Student: Here are the target, a DUF1330 domain-containing protein from a Solirubrobacterales bacterium, and the starting minibinder. How do they sit together?

Target: MPVIDPTPEQFKALVESDDESPIVMVNLIRFKDQATGIDEGMTGAEAYATYGRNIAPYLSEVGGEVLISTNTVESVIGPEEAEWDAVLLVRYPSRKAFVAMITNPGYQKEHEHRAAGVEEARLILSGLAFGGSA

Starting design: MSDDDELERRLEEAKERLRRRVREWMKENPDIKPYTIVVYAFAVAIELGEEFDFPPDKRKEAKSRLLDAALEAFKELMKERRRRRRRRRR

Computed backbone of the complex, before any changes:
């Protein structure tokens, strides 16, 4: 079964953490060919773009920032067909900041566009080990 | 009353309010998908954890137990919603 959302247990672990250090969320995303749900009639990529535009204020409100947004072109190591369509690195001041965005009802409404456009996803929480100034 | 007894009493009150608030929100939003319900349940747990202002040496335990209660409430209330939907279809 495709995975696009955290399990309740994974989300609980984020909320429970006492770690207040900055995080980078590494997003690996494969789009649907055709969006479903509220975005039926557009491509998965177009639905995801709508999600990205619409959640920008919520991301900004919690101090989050898209550091890098890419589209994959081809596989160089791994399966010959690329497994993911996009890779995004998003920085948050803390896990608490990320949770605050997710639990915002306005964000949750816009999350429907993500669900409409995404076939498979991974979200990998990374600590900011070193980015030049750490 | 011991610190452990007081913790249990306050947690039971918070859990009861959590379940009630999630149930009421689900009634107001009958077609909300499960992911959004679990997010709301955890949001309520976070809010109640702060509202009850548990003692500092008990905050981690209280937070964890409220989050567990949110997960349990989500599972229980989803079962109740499925039963109601089957009855309405009949």

Tutor: The binder uses its second and third helices. From helix 2, Y35, V38, V39, F42, A43 and I46 cover a patch that includes the target's P6, P8, F11, V15, I102 and T103. Helix 3 lays L67 and L71 along the target helix running from P8 to E16, and its D68 forms a salt bridge with the target's K12. These structures, like every effect on binding we discuss, are computed rather than measured.

Student: What does T36→K do in binder helix 2?

Tutor: It is predicted to be beneficial, and this design becomes the incumbent, the best so far. Threonine hydrogen-bonds only to the target's Q108. Lysine keeps that bond, adds hydrogen bonds to the Q108 backbone and to H111, and forms a salt bridge with E112. Its length and positive charge seem to suit this polar patch.

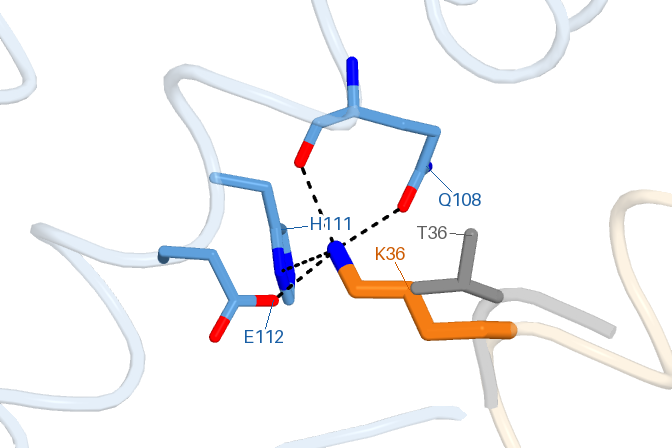
T36→K beside the target's Q108, H111 and E112, with the old side chain gray, the new one orange and target residues blue. Dashes in these pictures mark polar contacts in a single prediction; only those that persist from model to model count as bonds in the text.

Student: And I46→L, farther along that helix?

Tutor: The prediction is neutral, so the incumbent stays. Both side chains rest against the target's V15. They are equal in size and similarly hydrophobic, and the position of the branch apparently matters little.

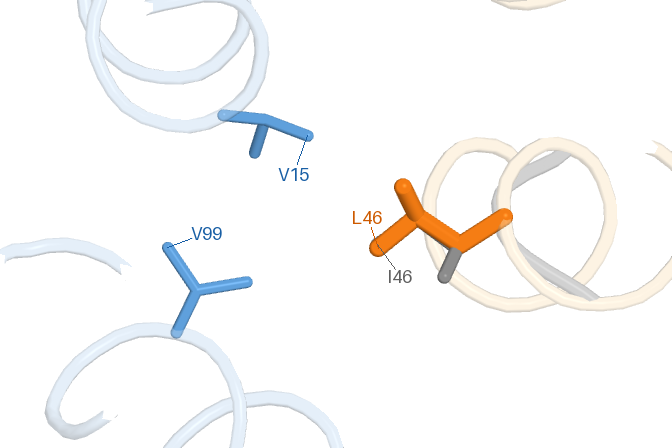
I46→L with the target's V15 and V99.

Student: How about F74→Y together with K75→Y, in helix 3?

Tutor: This design is a better predicted binder, and both tyrosines carry forward. Y74 touches the target's P8, as phenylalanine did. Y75 trades lysine's salt bridge to the target's E9 for a hydrogen bond, and also lies against P8 and E9. Meanwhile, contact with the target's F11 passes from binder V39 to V38. Aromatic rings often fit well against proline, which may help, but the pair doesn't reveal what each substitution contributes.

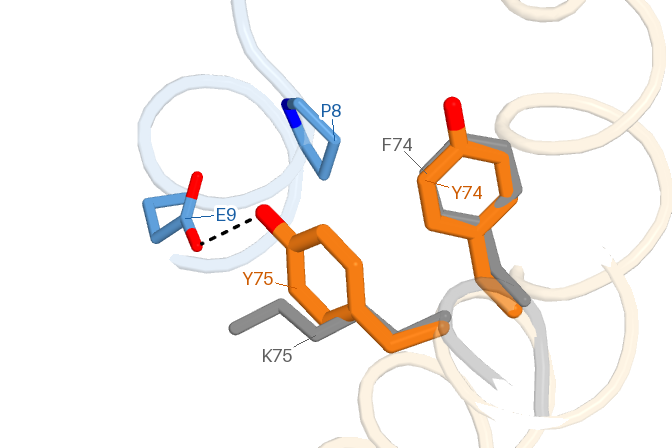
F74→Y and K75→Y with the target's P8 and E9.

Student: What happens with V38→I and A43→S in helix 2?

Tutor: Together they are predicted to be neutral, and neither is kept. Isoleucine meets the target's P8 and F11 just as valine does, while serine takes over alanine's contact with the target's T103. The extra carbon and hydroxyl find no new partners, though opposing effects could be hidden in the pair.

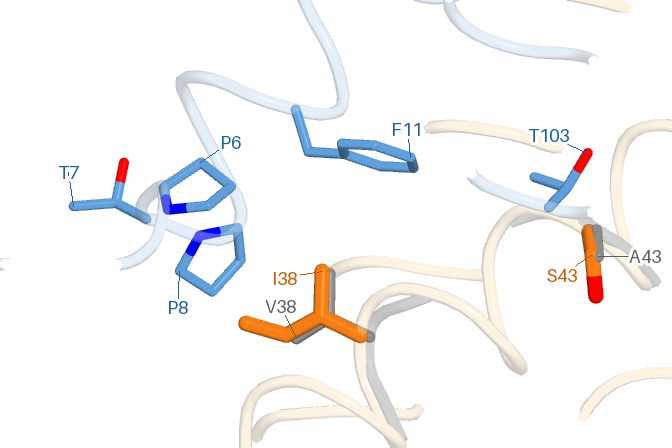
V38→I and A43→S with the target's P6, T7, P8, F11 and T103.

Student: What about I46→N?

Tutor: It is predicted to bind worse than the incumbent. Isoleucine sits against the target's V15, whereas asparagine only grazes V15 and V99. Those valine side chains offer an amide no hydrogen bonds. Since leucine is tolerated, the position probably needs hydrophobic bulk more than one exact shape.

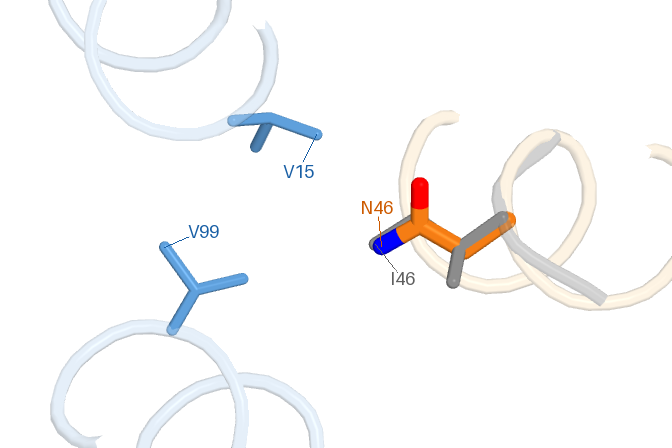
I46→N with the target's V15 and V99.

Student: How does K36→T compare with the incumbent?

Tutor: It is inferior by the score, so lysine stays. Threonine still hydrogen-bonds to the target's Q108, but the backbone bond and the E112 salt bridge disappear, and binder V38 loses touch with the target's F11. Lysine is thus favored with or without the two tyrosines, plausibly for its reach and charge.

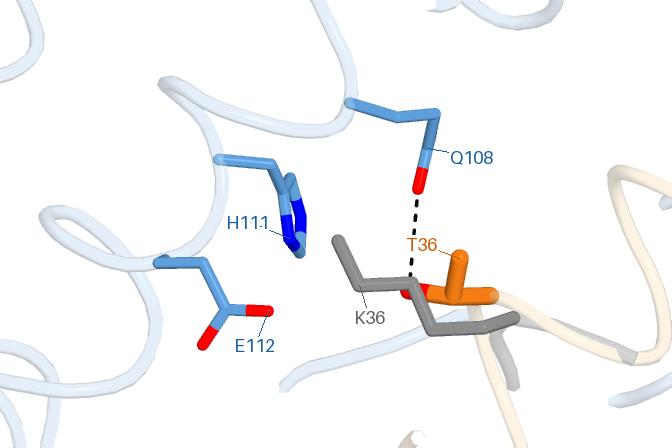
K36→T with the target's Q108, H111 and E112.

Student: And Y74→R in helix 3?

Tutor: That gives a poorer predicted binder. Tyrosine lies against the target's P8, which arginine merely brushes. Elsewhere, binder V39 takes over the F11 contact from V38 but loses the target's I102, and binder L71 loses the target's E9. A flexible, charged chain seems to cover the proline less well than either aromatic ring.

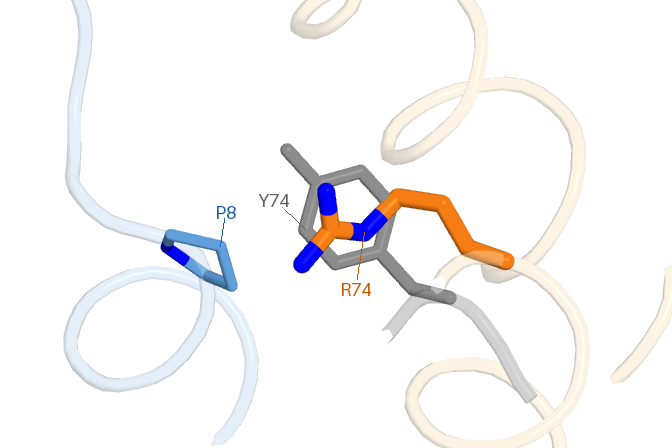
Y74→R with the target's P8.

Student: What does F42→Q do in helix 2?

Tutor: It is predicted to be strongly deleterious. Phenylalanine nestles against the target's F11 and K12, while glutamine gives up both and just skims V15. The pose changes too: binder Y35 leaves the target's H111, and K36 loses its E112 salt bridge and its bond to the Q108 backbone. Binder K33 and P34 find the target's D5 and P8, without making up the loss. I infer that the large nonpolar ring helps seat the whole helix.

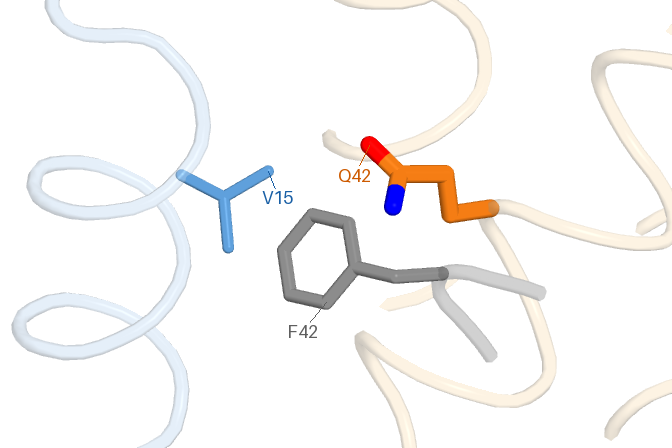
F42→Q with the target's V15, the old binder laid onto the new pose.

Student: How do V39→I and Y75→A fare together?

Tutor: The design is predicted to bind far worse. Isoleucine keeps valine's contacts with the target's I102, T103 and Q108 and adds F11. Alanine gives up tyrosine's hold on the target's P8 and E9, and binder Y74, L71 and V38 lose P8, E9 and F11, respectively. The contacts cast suspicion on the missing ring, but this pair cannot assign blame.

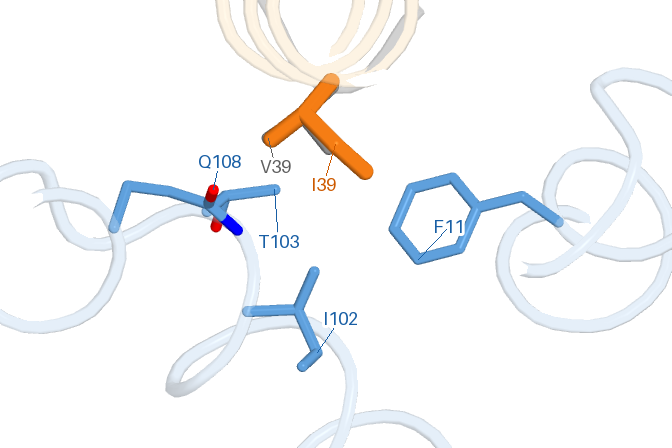
V39→I with the target's F11, I102, T103 and Q108.

Student: What about R19→K in helix 1?

Tutor: No real change is predicted, and the incumbent stands. Neither residue holds a lasting contact with the target, and the charge is preserved. A salt bridge appears between binder K33 and the target's E112, but brings no evident advantage.

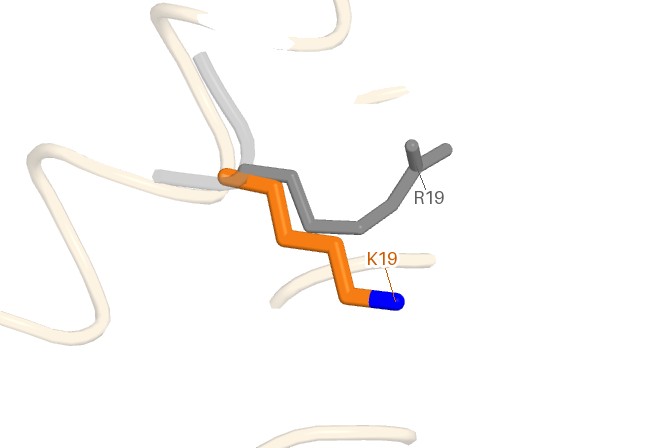
R19→K, with no target residue close enough to be drawn.

Student: And M1→S, at the binder's N-terminus?

Tutor: The two designs are about level by the score, so methionine stays. Neither side chain engages the target from this loop, which presumably explains the indifference.

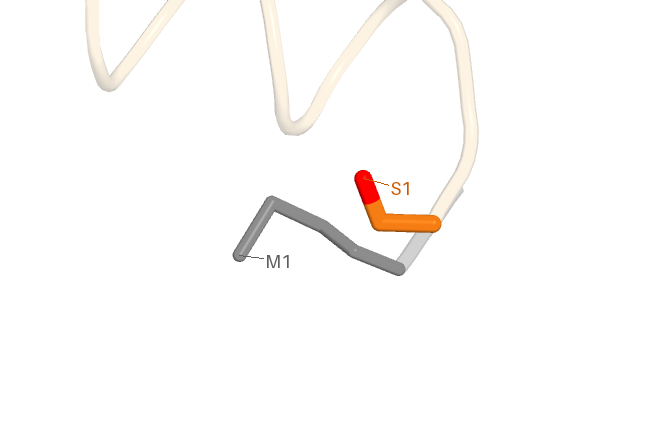
M1→S, with no target residue near enough to show.

Student: What comes of L67→V in helix 3?

Tutor: It is predicted to bind about as well, and is not adopted. Leucine spans the target's K12, V15 and E16, while the shorter valine reaches only K12. Binder L71 also loses the target's E9, but F42 picks up V15, which may compensate. Lost contacts do not always mean a poorer prediction.

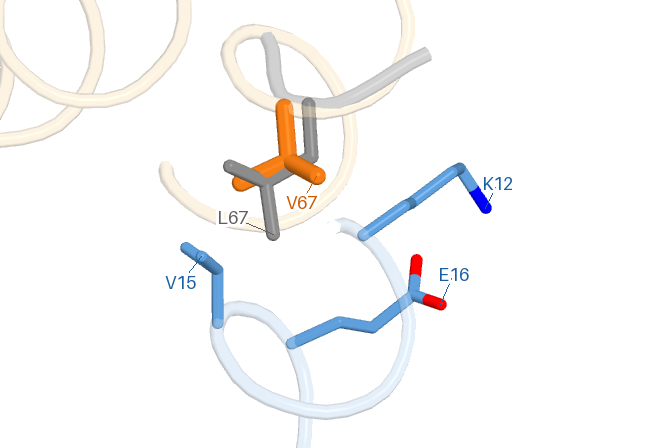
L67→V with the target's K12, V15 and E16.

Student: And its neighbor, D68→R?

Tutor: That is a much poorer predicted binder. Aspartate lies against the target's K12 and forms a salt bridge with it, despite being near the like-charged E16. Arginine hardly reaches K12. Reversing the charge removes the bridge and puts a positive group near a lysine, which likely outweighs any relief from E16.

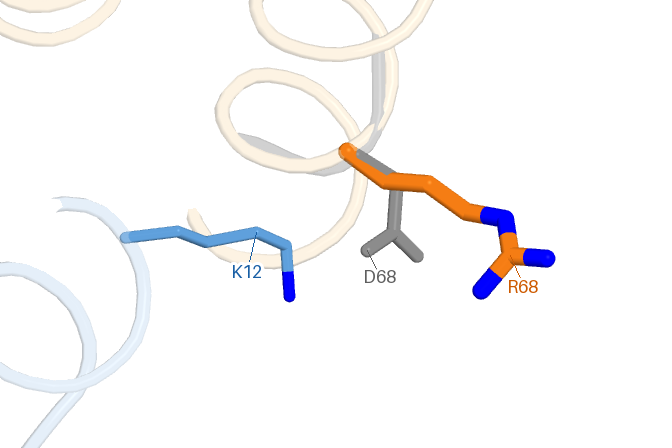
D68→R with the target's K12.

Student: What does Y75→V do?

Tutor: The substitution is predicted to be deleterious. Valine keeps neither tyrosine's contacts with the target's P8 and E9 nor its hydrogen bond to E9. Binder V38, L71 and Y74 lose the same contacts as in the alanine design. Here position 75 changes alone, which suggests that tyrosine both reaches the target and steadies other contacts. It doesn't tell us why the alanine pair falls further.

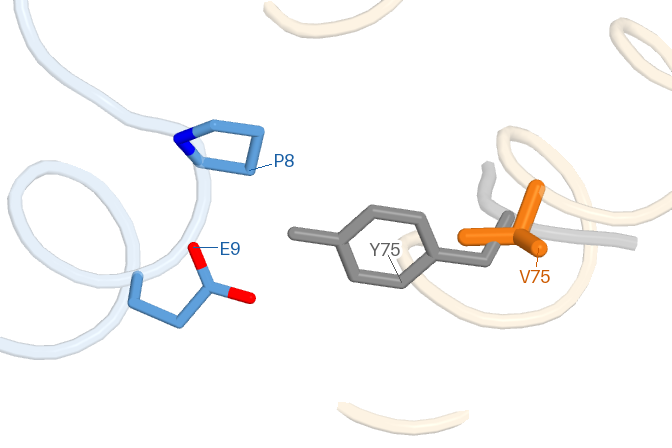
Y75→V with the target's P8 and E9.

Student: How about K60→R in helix 3?

Tutor: It comes out neutral in the prediction, so lysine remains. Either residue forms a salt bridge with D18 in a target loop, and the two positive groups appear interchangeable.

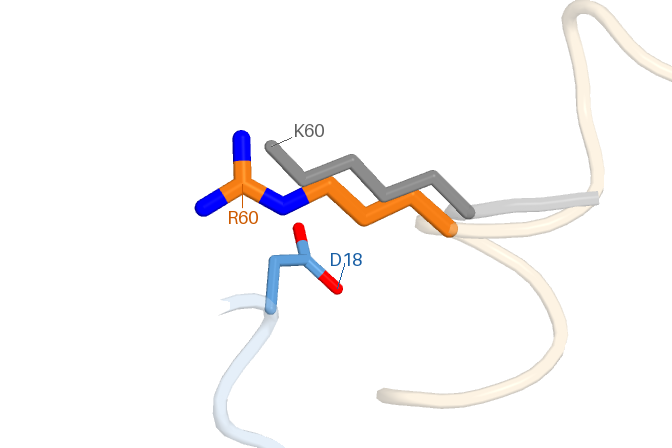
K60→R with the target's D18.

Student: And V38→M in helix 2?

Tutor: This design is superior by the score and becomes the incumbent. Methionine touches the target's P8 and F11, as valine does, and binder Y35 gains contact with the target's Q108. An unbranched, flexible chain may fit this spot better than valine or the isoleucine tried alongside A43→S. With the same partners throughout, though, the contacts don't fully explain the gain.

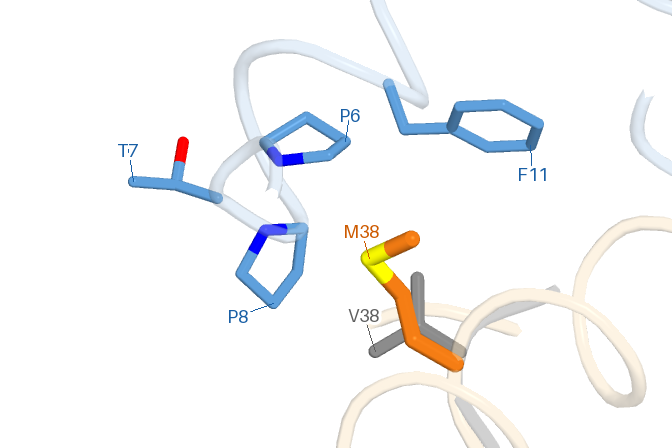
V38→M with the target's P6, T7, P8 and F11.

Student: Which design is best overall?

Tutor: That one, carrying T36→K, V38→M, F74→Y and K75→Y. It is predicted to bind far better than the start, and its interface is modelled with confidence.

Final design: MSDDDELERRLEEAKERLRRRVREWMKENPDIKPYKIMVYAFAVAIELGEEFDFPPDKRKEAKSRLLDAALEAYYELMKERRRRRRRRRR

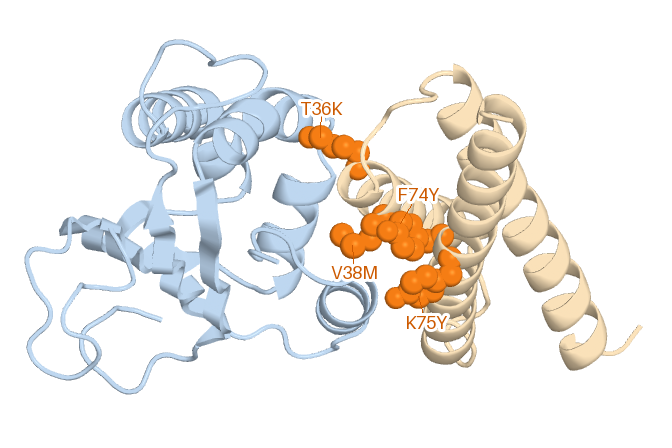
The whole final complex, with the target pale blue, the binder pale orange and the side chains that differ from the start as orange spheres.

Student: So what does this target want from a binder?

Tutor: The predictions favor a hydrophobic center with well-matched charges around it. In binder helix 2, that means an aromatic F42 against the target's F11 and K12, methionine at 38 against P8 and F11, and isoleucine or leucine at 46 against V15. In helix 3, they favor an aromatic ring at 74 and tyrosine at 75, covering the target's P8 and hydrogen-bonding to E9. Binder Y35, V39 and L71 also line the interface, but none is varied alone.

Among the charges, they favor lysine at binder position 36 for the target's Q108 and E112, and aspartate at 68 for its K12. Position 60 accepts lysine or arginine opposite the target's D18, position 67 tolerates valine, and the substitutions at 1 and 19 make little difference. They disfavor polar amides at 42 or 46, arginine at 68 or 74, threonine at 36 and a small side chain at 75.